A tryptophan, flanked by an arginine and a nearby histidine, marked one end of a mostly helical site on a deoxynucleoside kinase from candidate phyla bacteria. This enzyme was the target for a 72-residue minibinder. All structures and binding outcomes described here were computed predictions, not laboratory measurements.

Target sequence: MSQGYFLAIAGNIGVGKTELTHRLSTELGWLAYYEPVLHNPYLDAFYADMPRWSFHLQIYFLSERFKAQVQIGESPLPFIQDRTIYEDAEIFARTLREQGSMTDVDYENYESLFRILVSFLRKPDLIIYLKAEPETLMRRIASRGRASEQGIDIAYISRLNRAYDEWMQRVRSECEVLEIDTDRVPLRGETDAFRGLVEDLKRRYPRQAELKLGP

Starting binder: DALYDAAAPISLRHADFIADTVRGYLERKRRAGIGERELRYEERKAAEALRLLRPPKRYIRRKHRAWRRAQQ

A model of the two together, with the target as the first chain:
């Protein structure tokens, strides 16, 4: 029975997950699933009025990520996923509830659905967790100039950073985590650090037996 | 019923999308010929998910009444 490797890229808004996902997909020859943030119909409304749109935004991400992760779990091919359903719940929904942007009832309903859906899903073989200080993240968000991100402030980014730190404490007992501090480790561009990461991943996840493409 | 109660109920479109994904998953497990005990486990999971996602009739009627009022 052949099953492809499943690698997840985790990290806060602006940390560089999508770029790393793409570059690793190219270097390893693995398929990539990207965060559907540019296609979420609630994203602009959410940043303009978080209490009103938080539940709808989270349900949309939950539905899209659930389908993607079911497909990944059924694939004989290796995948790299740009953020997983676990972050949708453990980071974003949790933070929205804590800051008052999602009612207790809506959060409890979201959490109940999340728990049932996760029972259908395969866990990642490795989580690459990219981290940066909130000030660095804000600069990166501003420099990329996405219109949907104009409502993001440093207080929100800081709350998310704390949520990621707490989630990492919980998730390390369940999944292998490779943490990379992007303020210290220069991954952007053709760096020794990036080349070393690629070589490490190739050693951890050697080429699997060829997918049978028959008849 | 809980997903359809409260101030921000799940949309029927997204509930249907998730339900279709669960049904597709179960069908692929059936085609894969997994053992009977494993299939029953998968069937119980799918049934629980689908039950949670099913809109109550009162919710459907409420949406229909609201739609009719909006047409006036």
């Amino acid at each position: 029975m052949s099953q492809g490797y499943f690698l997840a890229i985790a990290g806060n808004i602006g940390v560089g997950k999508t770029e790393l996902t793409h570059r690793l997909s190219t270097e390893l020859g693995w398929l990539a699933y990207y965060e559907p943030v540019l296609h979420n119909p609630y994203l602009d409304a959410f940043y303009a009025d978080m209490p009103r749109w938080s539940f709808h935004l989270q349900i949309y991400f939950l539905s899209e990520r659930f389908k993607a992760q079911v497909q990944i779990g059924e694939s004989p091919l290796p995948f790299i996923q740009d953020r997983t359903i676990y972050e949708d719940a453990e980071i974003f929904a949790r933070t929205l509830r804590e800051q008052g942007s999602m009612t207790d009832v809506d959060y409890e309903n979201y959490e109940s659905l999340f728990r049932i859906l996760v029972s259908f899903l395969r866990k990642p073989d490795l989580i690459i967790y990219l981290k940066a200080e909130p000030e660095t993240l804000m600069r990166r968000i501003a420099s990329r100039g996405r219109a949907s991100e104009q409502g993001i402030d440093i207080a929100y980014i800081s709350r998310l950073n704390r949520a990621y730190d707490e989630w990492m404490q919980r998730v390390r007992s369940e999944c292998e985590v490779l943490e990379i501090d992007t303020d210290r480790v220069p991954l952007r561009g053709e760096t020794d650090a990036f080349r070393g990461l690629v070589e490490d991943l190739k050693r951890r996840y050697p080429r699997q037996a060829e997918l049978k493409l028959g008849p | 019923d809980a997903l359809y109660d409260a101030a921000a109920p799940i949309s029927l479109r997204h509930a249907d999308f998730i339900a279709d994904t669960v049904r597709g998953y179960l069908e692929r497990k059936r085609r894969a010929g997994i053992g009977e005990r494993e299939l029953r486990y998968e069937e119980r999971k799918a049934a629980e998910a689908l039950r949670l996602l099913r809109p109550p009739k009162r919710y459907i009627r409420r949406k229909h009444r609201a739609w009719r009022r909006a047409q006036q």

The binder's first helix laid Ile18, Thr21 and Val22 against target Phe66, while its second helix met target Leu113, Ile116 and Phe120. Each candidate was made from, and compared with, the best design so far, called the parent.

The first replacement, P55R, changed a second-helix proline that had no consistent contact with the target. The candidate ranked far better and became the parent. Arg55 only grazed target Asn109, but the binder shifted: its Asp1 formed a salt bridge with target Arg52, and its Leu3 and Tyr4 settled against target Trp53 and Arg52, respectively. The gain probably came from this repositioning, although binder Phe17 and Leu52 gave up contacts.

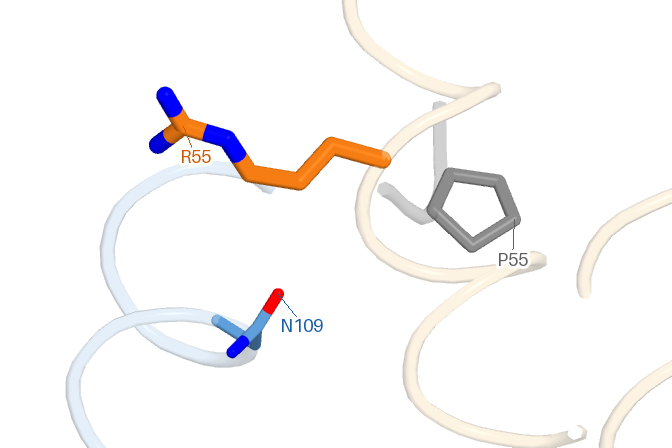
P55R beside target Asn109, with the old binder laid onto the new pose, the old side chain gray, the new one orange and the target blue. The close-ups each come from a single predicted structure, whose polar contacts are dashed; only those that persist from model to model count as bonds in the text.

H14Y replaced a first-helix histidine that lay against target Tyr60, Ser63 and Glu64 and was hydrogen-bonded to Ser63. The modelled interaction became much weaker. Tyr14 touched only Tyr60, suggesting that in this parent the larger ring could not reproduce the histidine's polar fit.

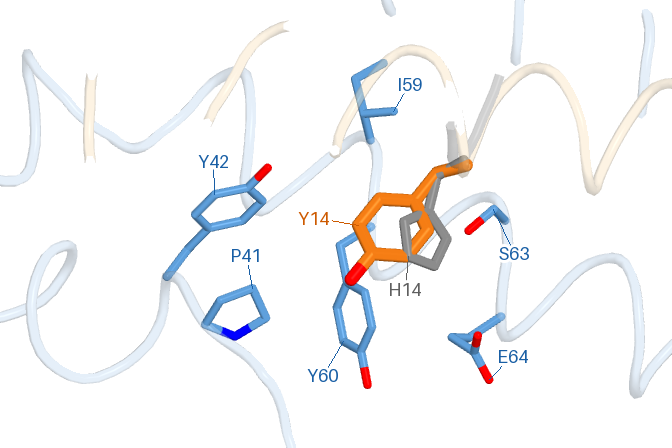
H14Y among target Tyr42, Ile59, Tyr60, Ser63 and Glu64.

I10G removed the first-helix side chain that rested on target Tyr42. The candidate ranked far worse and could not be placed reliably on the target. Glycine offers no side chain for packing and tends to loosen helices, and either effect could have contributed.

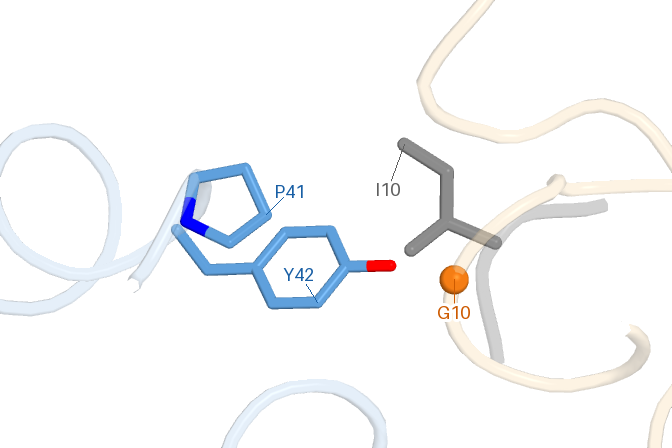
I10G, laid onto the parent's pose, near target Pro41 and Tyr42.

A8S and I18T added hydroxyl groups to the first helix, where Ala8 had brushed target His56 and Ile18 had nestled against target Ser63, Phe66 and Leu117. The pair was predicted to diminish binding greatly. The binder took a different pose in which neither new residue held a contact. A smaller, more polar residue probably suited the hydrophobic patch poorly, but neither replacement was tested alone.

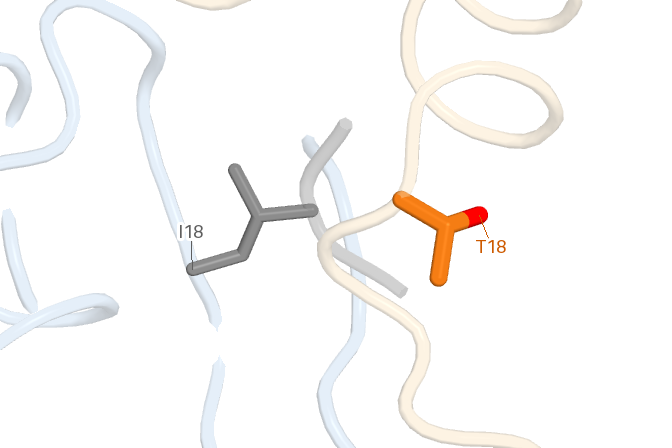
I18T, with the old binder laid onto the new pose and no target residue near enough to draw.

R55H put histidine in place of the binder arginine that skimmed target Asn109. This candidate ranked far worse, with no dependable pose. Simply being rid of proline therefore seemed insufficient to explain the earlier gain. Arginine's length or charge may have mattered, though its slight contact did not reveal how.

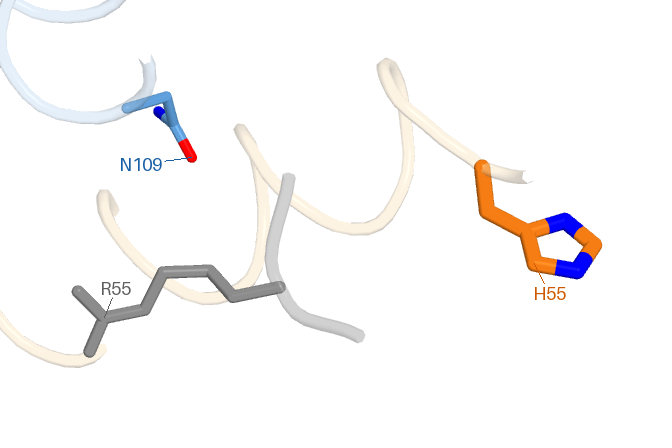
R55H, laid onto the parent's pose, beside target Asn109.

Y4R and T21V altered two parts of the first helix. Tyr4 had covered target Arg52, Trp53 and His56, and Thr21 had met target Phe66 and Val70. The modelled interaction weakened sharply, and the binder's placement became uncertain. An arginine facing Arg52 could have caused charge repulsion, but its effect could not be separated from that of the valine.

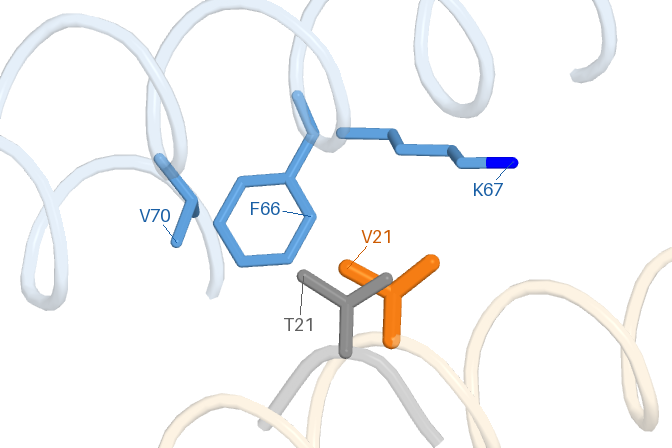
T21V with target Phe66, Lys67 and Val70.

S11W enlarged a first-helix serine that touched and hydrogen-bonded to target His56. The candidate ranked far worse. Trp11 reached target Trp53, His56 and Ile59, but the hydrogen bond disappeared, as did the contact between binder Ala7 and target His56. The broad ring apparently could not compensate for disturbing a close fit made by small residues.

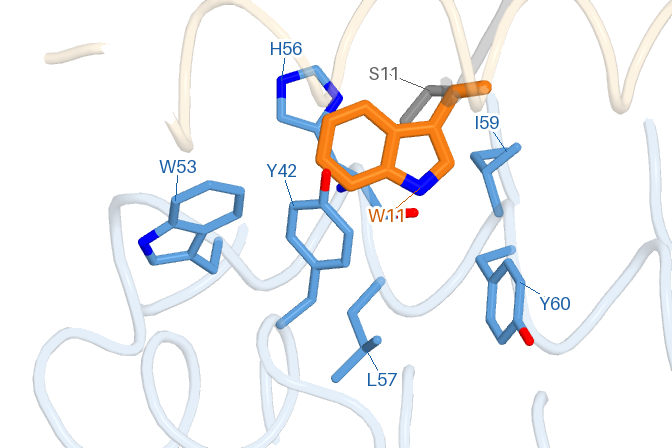
S11W among target Tyr42, Trp53, His56, Ile59 and Tyr60.

R28N shortened and neutralized the first-helix arginine that formed a salt bridge with target Glu74. The ranking was essentially unchanged, and the parent was kept. Asn28 hydrogen-bonded to the same glutamate, while binder Thr21 gained target Lys67 and binder Ala7 lost target His56. A neutral hydrogen-bond donor seemed able to stand in for the charge.

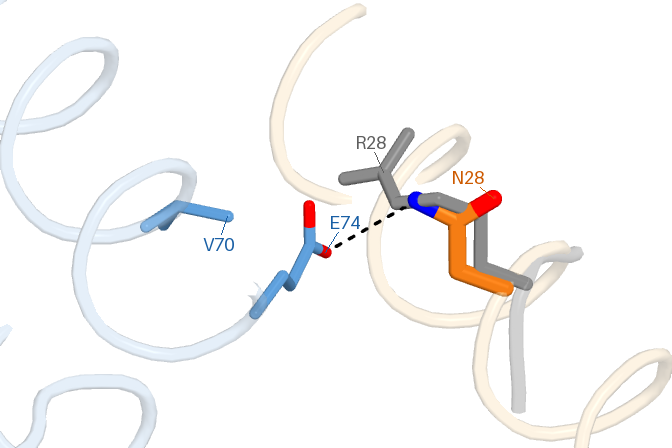
R28N beside target Val70 and Glu74.

A7F and V22Y introduced aromatic rings along the first helix, where Ala7 had fitted against target Trp53 and His56, and Val22 against target Phe66 and Phe120. Predicted binding diminished steeply, and no trustworthy pose emerged. Both positions already faced bulky rings, so crowding at either was plausible.

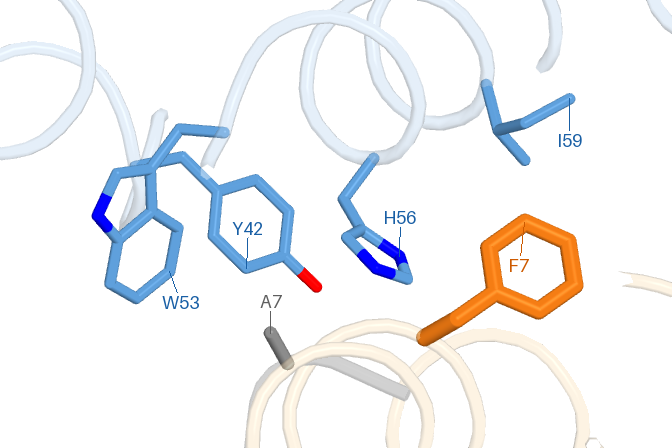
A7F, laid onto the parent's pose, near target Tyr42, Trp53, His56 and Ile59.

H14Y was next combined with A46T, changing both the histidine bonded to target Ser63 and a second-helix alanine at the fringe of target Phe120. The candidate ranked worse. Tyr14 lay against target Tyr60 and Ser63 without hydrogen bonds, Thr46 remained marginal, and binder Lys45 lost its packing against target Ser119. The missing hydrogen bonds again offered a likely explanation.

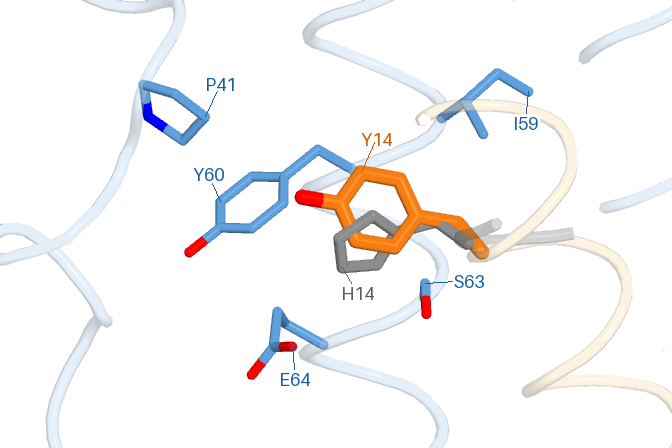
H14Y near target Ile59, Tyr60, Ser63 and Glu64.

A7G and K45G placed a glycine in each helix. Ala7 had touched target Trp53 and His56, while Lys45 had run along target Ser119 and Phe120 and hydrogen-bonded to the Ser119 backbone. The modelled interaction became far weaker, leaving the pose unresolved. Lost packing or greater helix flexibility at either position could have been responsible.

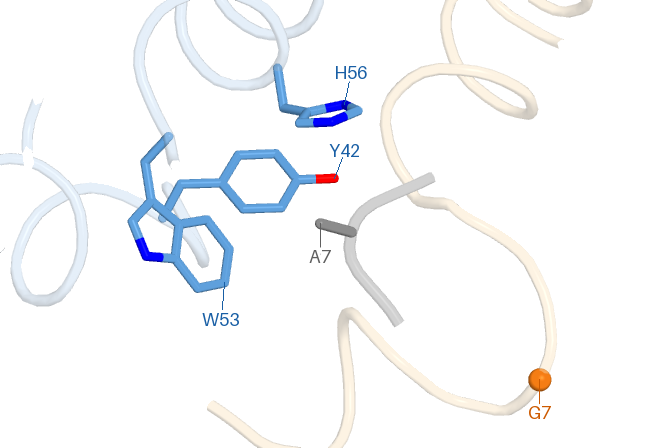
A7G, laid onto the parent's pose, with target Tyr42, Trp53 and His56.

I10V trimmed the binder isoleucine on target Tyr42, and the accompanying A46Y enlarged the alanine bordering target Phe120. Together they ranked far worse. Val10 still met Tyr42, and Tyr46 hardly engaged Phe120. Binder Phe17 even regained target Lys67, and binder Arg55 formed a salt bridge with target Glu108, so the contacts did not explain the decline.

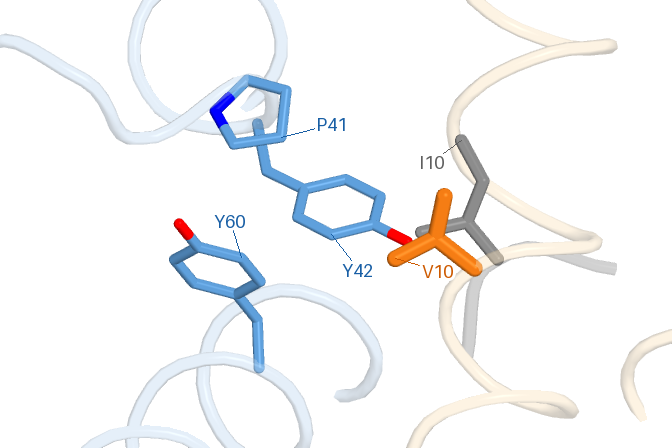
I10V beside target Pro41, Tyr42 and Tyr60.

K45W exchanged the second-helix lysine lying along target Ser119 and Phe120 for tryptophan. The replacement was predicted to diminish binding severely, and it yielded no reliable placement. Lysine combines a slender, flexible stem for packing with an amine that can reach a backbone carbonyl, an arrangement that a rigid indole probably could not imitate.

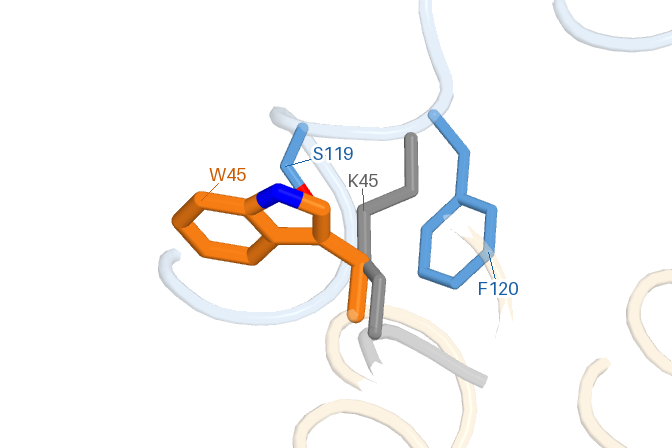
K45W, laid onto the parent's pose, beside target Ser119 and Phe120.

R28Y put tyrosine where the binder's arginine paired with target Glu74. The candidate ranked far worse. Tyr28 found no lasting partner, and binder Thr21 and Val22 lost contact with target Val70 and Phe66, respectively. Set beside the tolerated asparagine, this suggested that keeping a polar link to Glu74 helped seat this end of the helix.

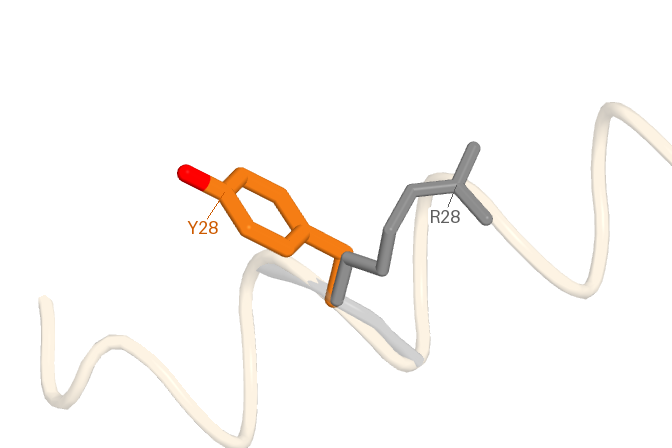
R28Y, with the old binder laid onto the new pose and no target residue within drawing range.

I10G and H14Y together changed successive turns of the first helix, which had contacted target Tyr42 and the Tyr60, Ser63 and Glu64 cluster. The modelled interaction grew much weaker. Gly10 held no contact, and Tyr14 touched only Ser63. The pose shifted, bringing binder Lys63 and Trp67 onto target His56 and Trp53, while binder Asp1, Leu3 and Tyr4 lost contacts with target Arg52 or Trp53. Each replacement had been harmful alone, so both probably contributed.

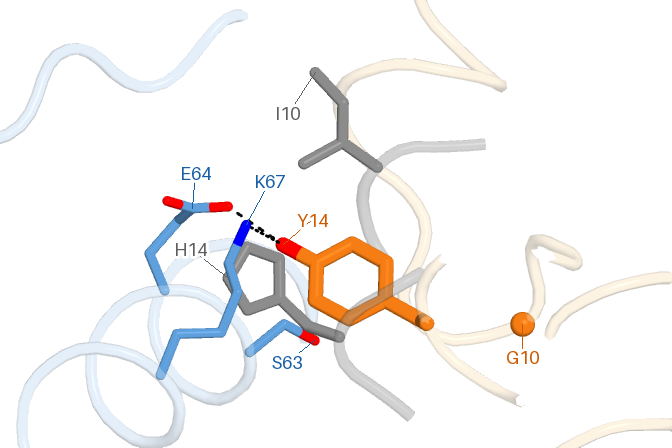
H14Y and I10G, with the old binder laid onto the new pose, shown with target Ser63, Glu64 and Lys67.

Y25H substituted a smaller ring for the first-helix tyrosine resting on target Val70 and Phe120. Predicted binding stayed about level, and the replacement was not carried forward. His25 preserved both contacts and added a hydrogen bond to target Glu74. Such bonds must compete with water, which may explain why this one brought no clear benefit.

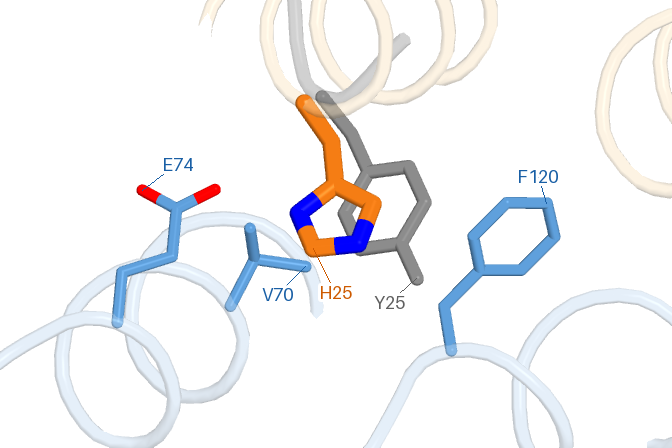
Y25H with target Val70, Glu74 and Phe120.

D1W and I18N replaced the binder's terminal aspartate, salt-bridged to target Arg52, and its isoleucine against target Ser63, Phe66 and Leu117. The candidate ranked far worse. In a different pose, Trp1 lay against target Tyr47 and Met50, with a backbone hydrogen bond to Tyr47, while Asn18 was disengaged. Losing either the charge pair or the hydrophobic packing could have displaced the binder.

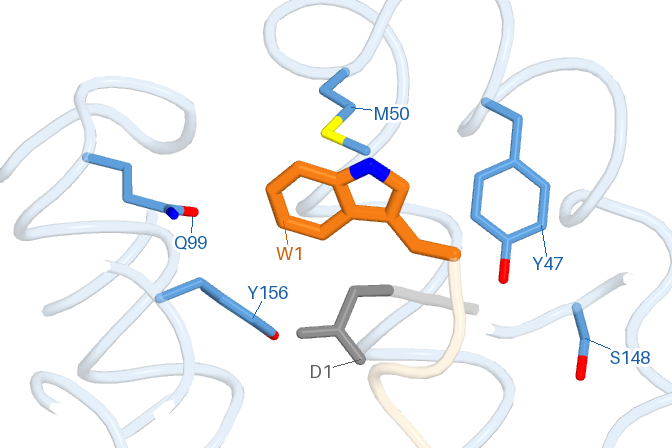
D1W, with the old binder laid onto the new pose, near target Tyr47, Met50, Gln99, Ser148 and Tyr156.

H14Y was paired with P56L, changing the histidine bonded to target Ser63 and a second-helix proline that brushed target Asn109. This candidate ranked better and became the parent. Leu56 packed against target Phe55 and Ile59, and binder Leu52 gained target Ser112 and Leu113. Tyr14 touched target Tyr60 and Ser63 and kept the backbone hydrogen bond to Ser63. Since H14Y alone had ranked far worse, the comparison pointed to P56L, which probably supplied hydrophobic packing and a more regular helix. Whether Leu56 would have fared better still with His14 was not tested.

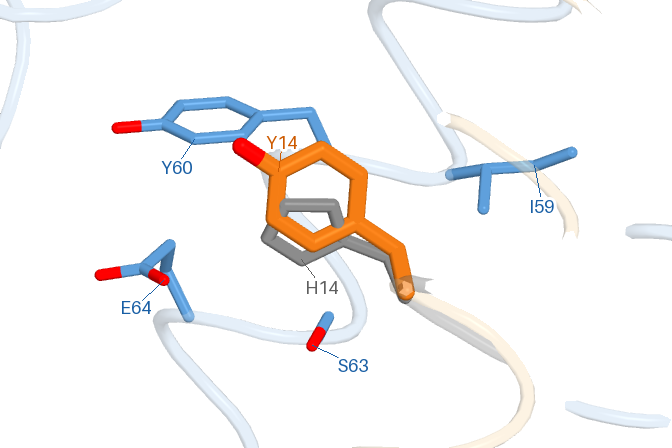
H14Y beside target Ile59, Tyr60, Ser63 and Glu64.

The best design overall thus carried H14Y, P55R and P56L. It ranked far better than the start, and its interface was predicted with confidence.

Final binder: DALYDAAAPISLRYADFIADTVRGYLERKRRAGIGERELRYEERKAAEALRLLRRLKRYIRRKHRAWRRAQQ

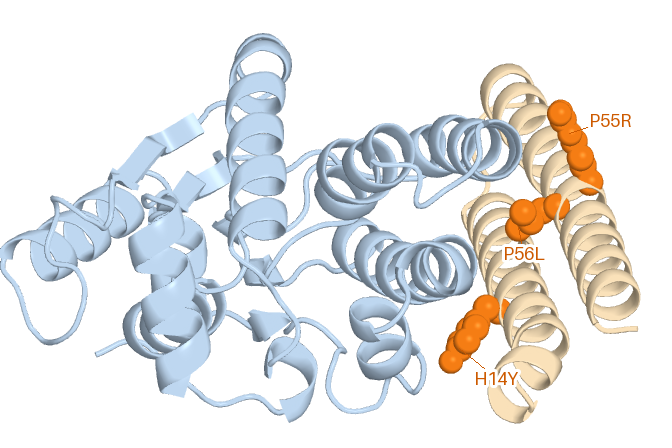
The final complex, with the target pale blue, the binder pale orange and the side chains changed by H14Y, P55R and P56L as orange spheres.

The predictions favored a binder that covered two hydrophobic areas, largely with medium-sized aliphatic side chains. Binder Ile18, Thr21, Val22, Ala49, Leu52 and Leu53 lined the surface formed by target Phe66, Leu113, Ile116, Leu117 and Phe120, while binder Leu56 and Ile60 covered target Phe55 and Ile59. Around target Trp53 and His56, the preferred arrangement on the binder was an aromatic Tyr4 followed by small Ala7 and Ser11, with Ile10 on neighboring target Tyr42.

Polar contacts bordered this core: binder Asp1 with target Arg52, binder Lys45 with the target Ser119 backbone, and binder Tyr59 and Lys63 with target Asp106. Binder position 28 accepted arginine or asparagine opposite target Glu74, position 25 accepted tyrosine or histidine, and position 55 favored arginine. At position 14, tyrosine appeared in an improved candidate only alongside Leu56. The predictions disfavored candidates with added glycines at contacting helix positions, polar residues at position 18, or large rings at positions 7, 11, 22, 28 and 45, although the evidence for positions 7, 18 and 22 came only from paired replacements.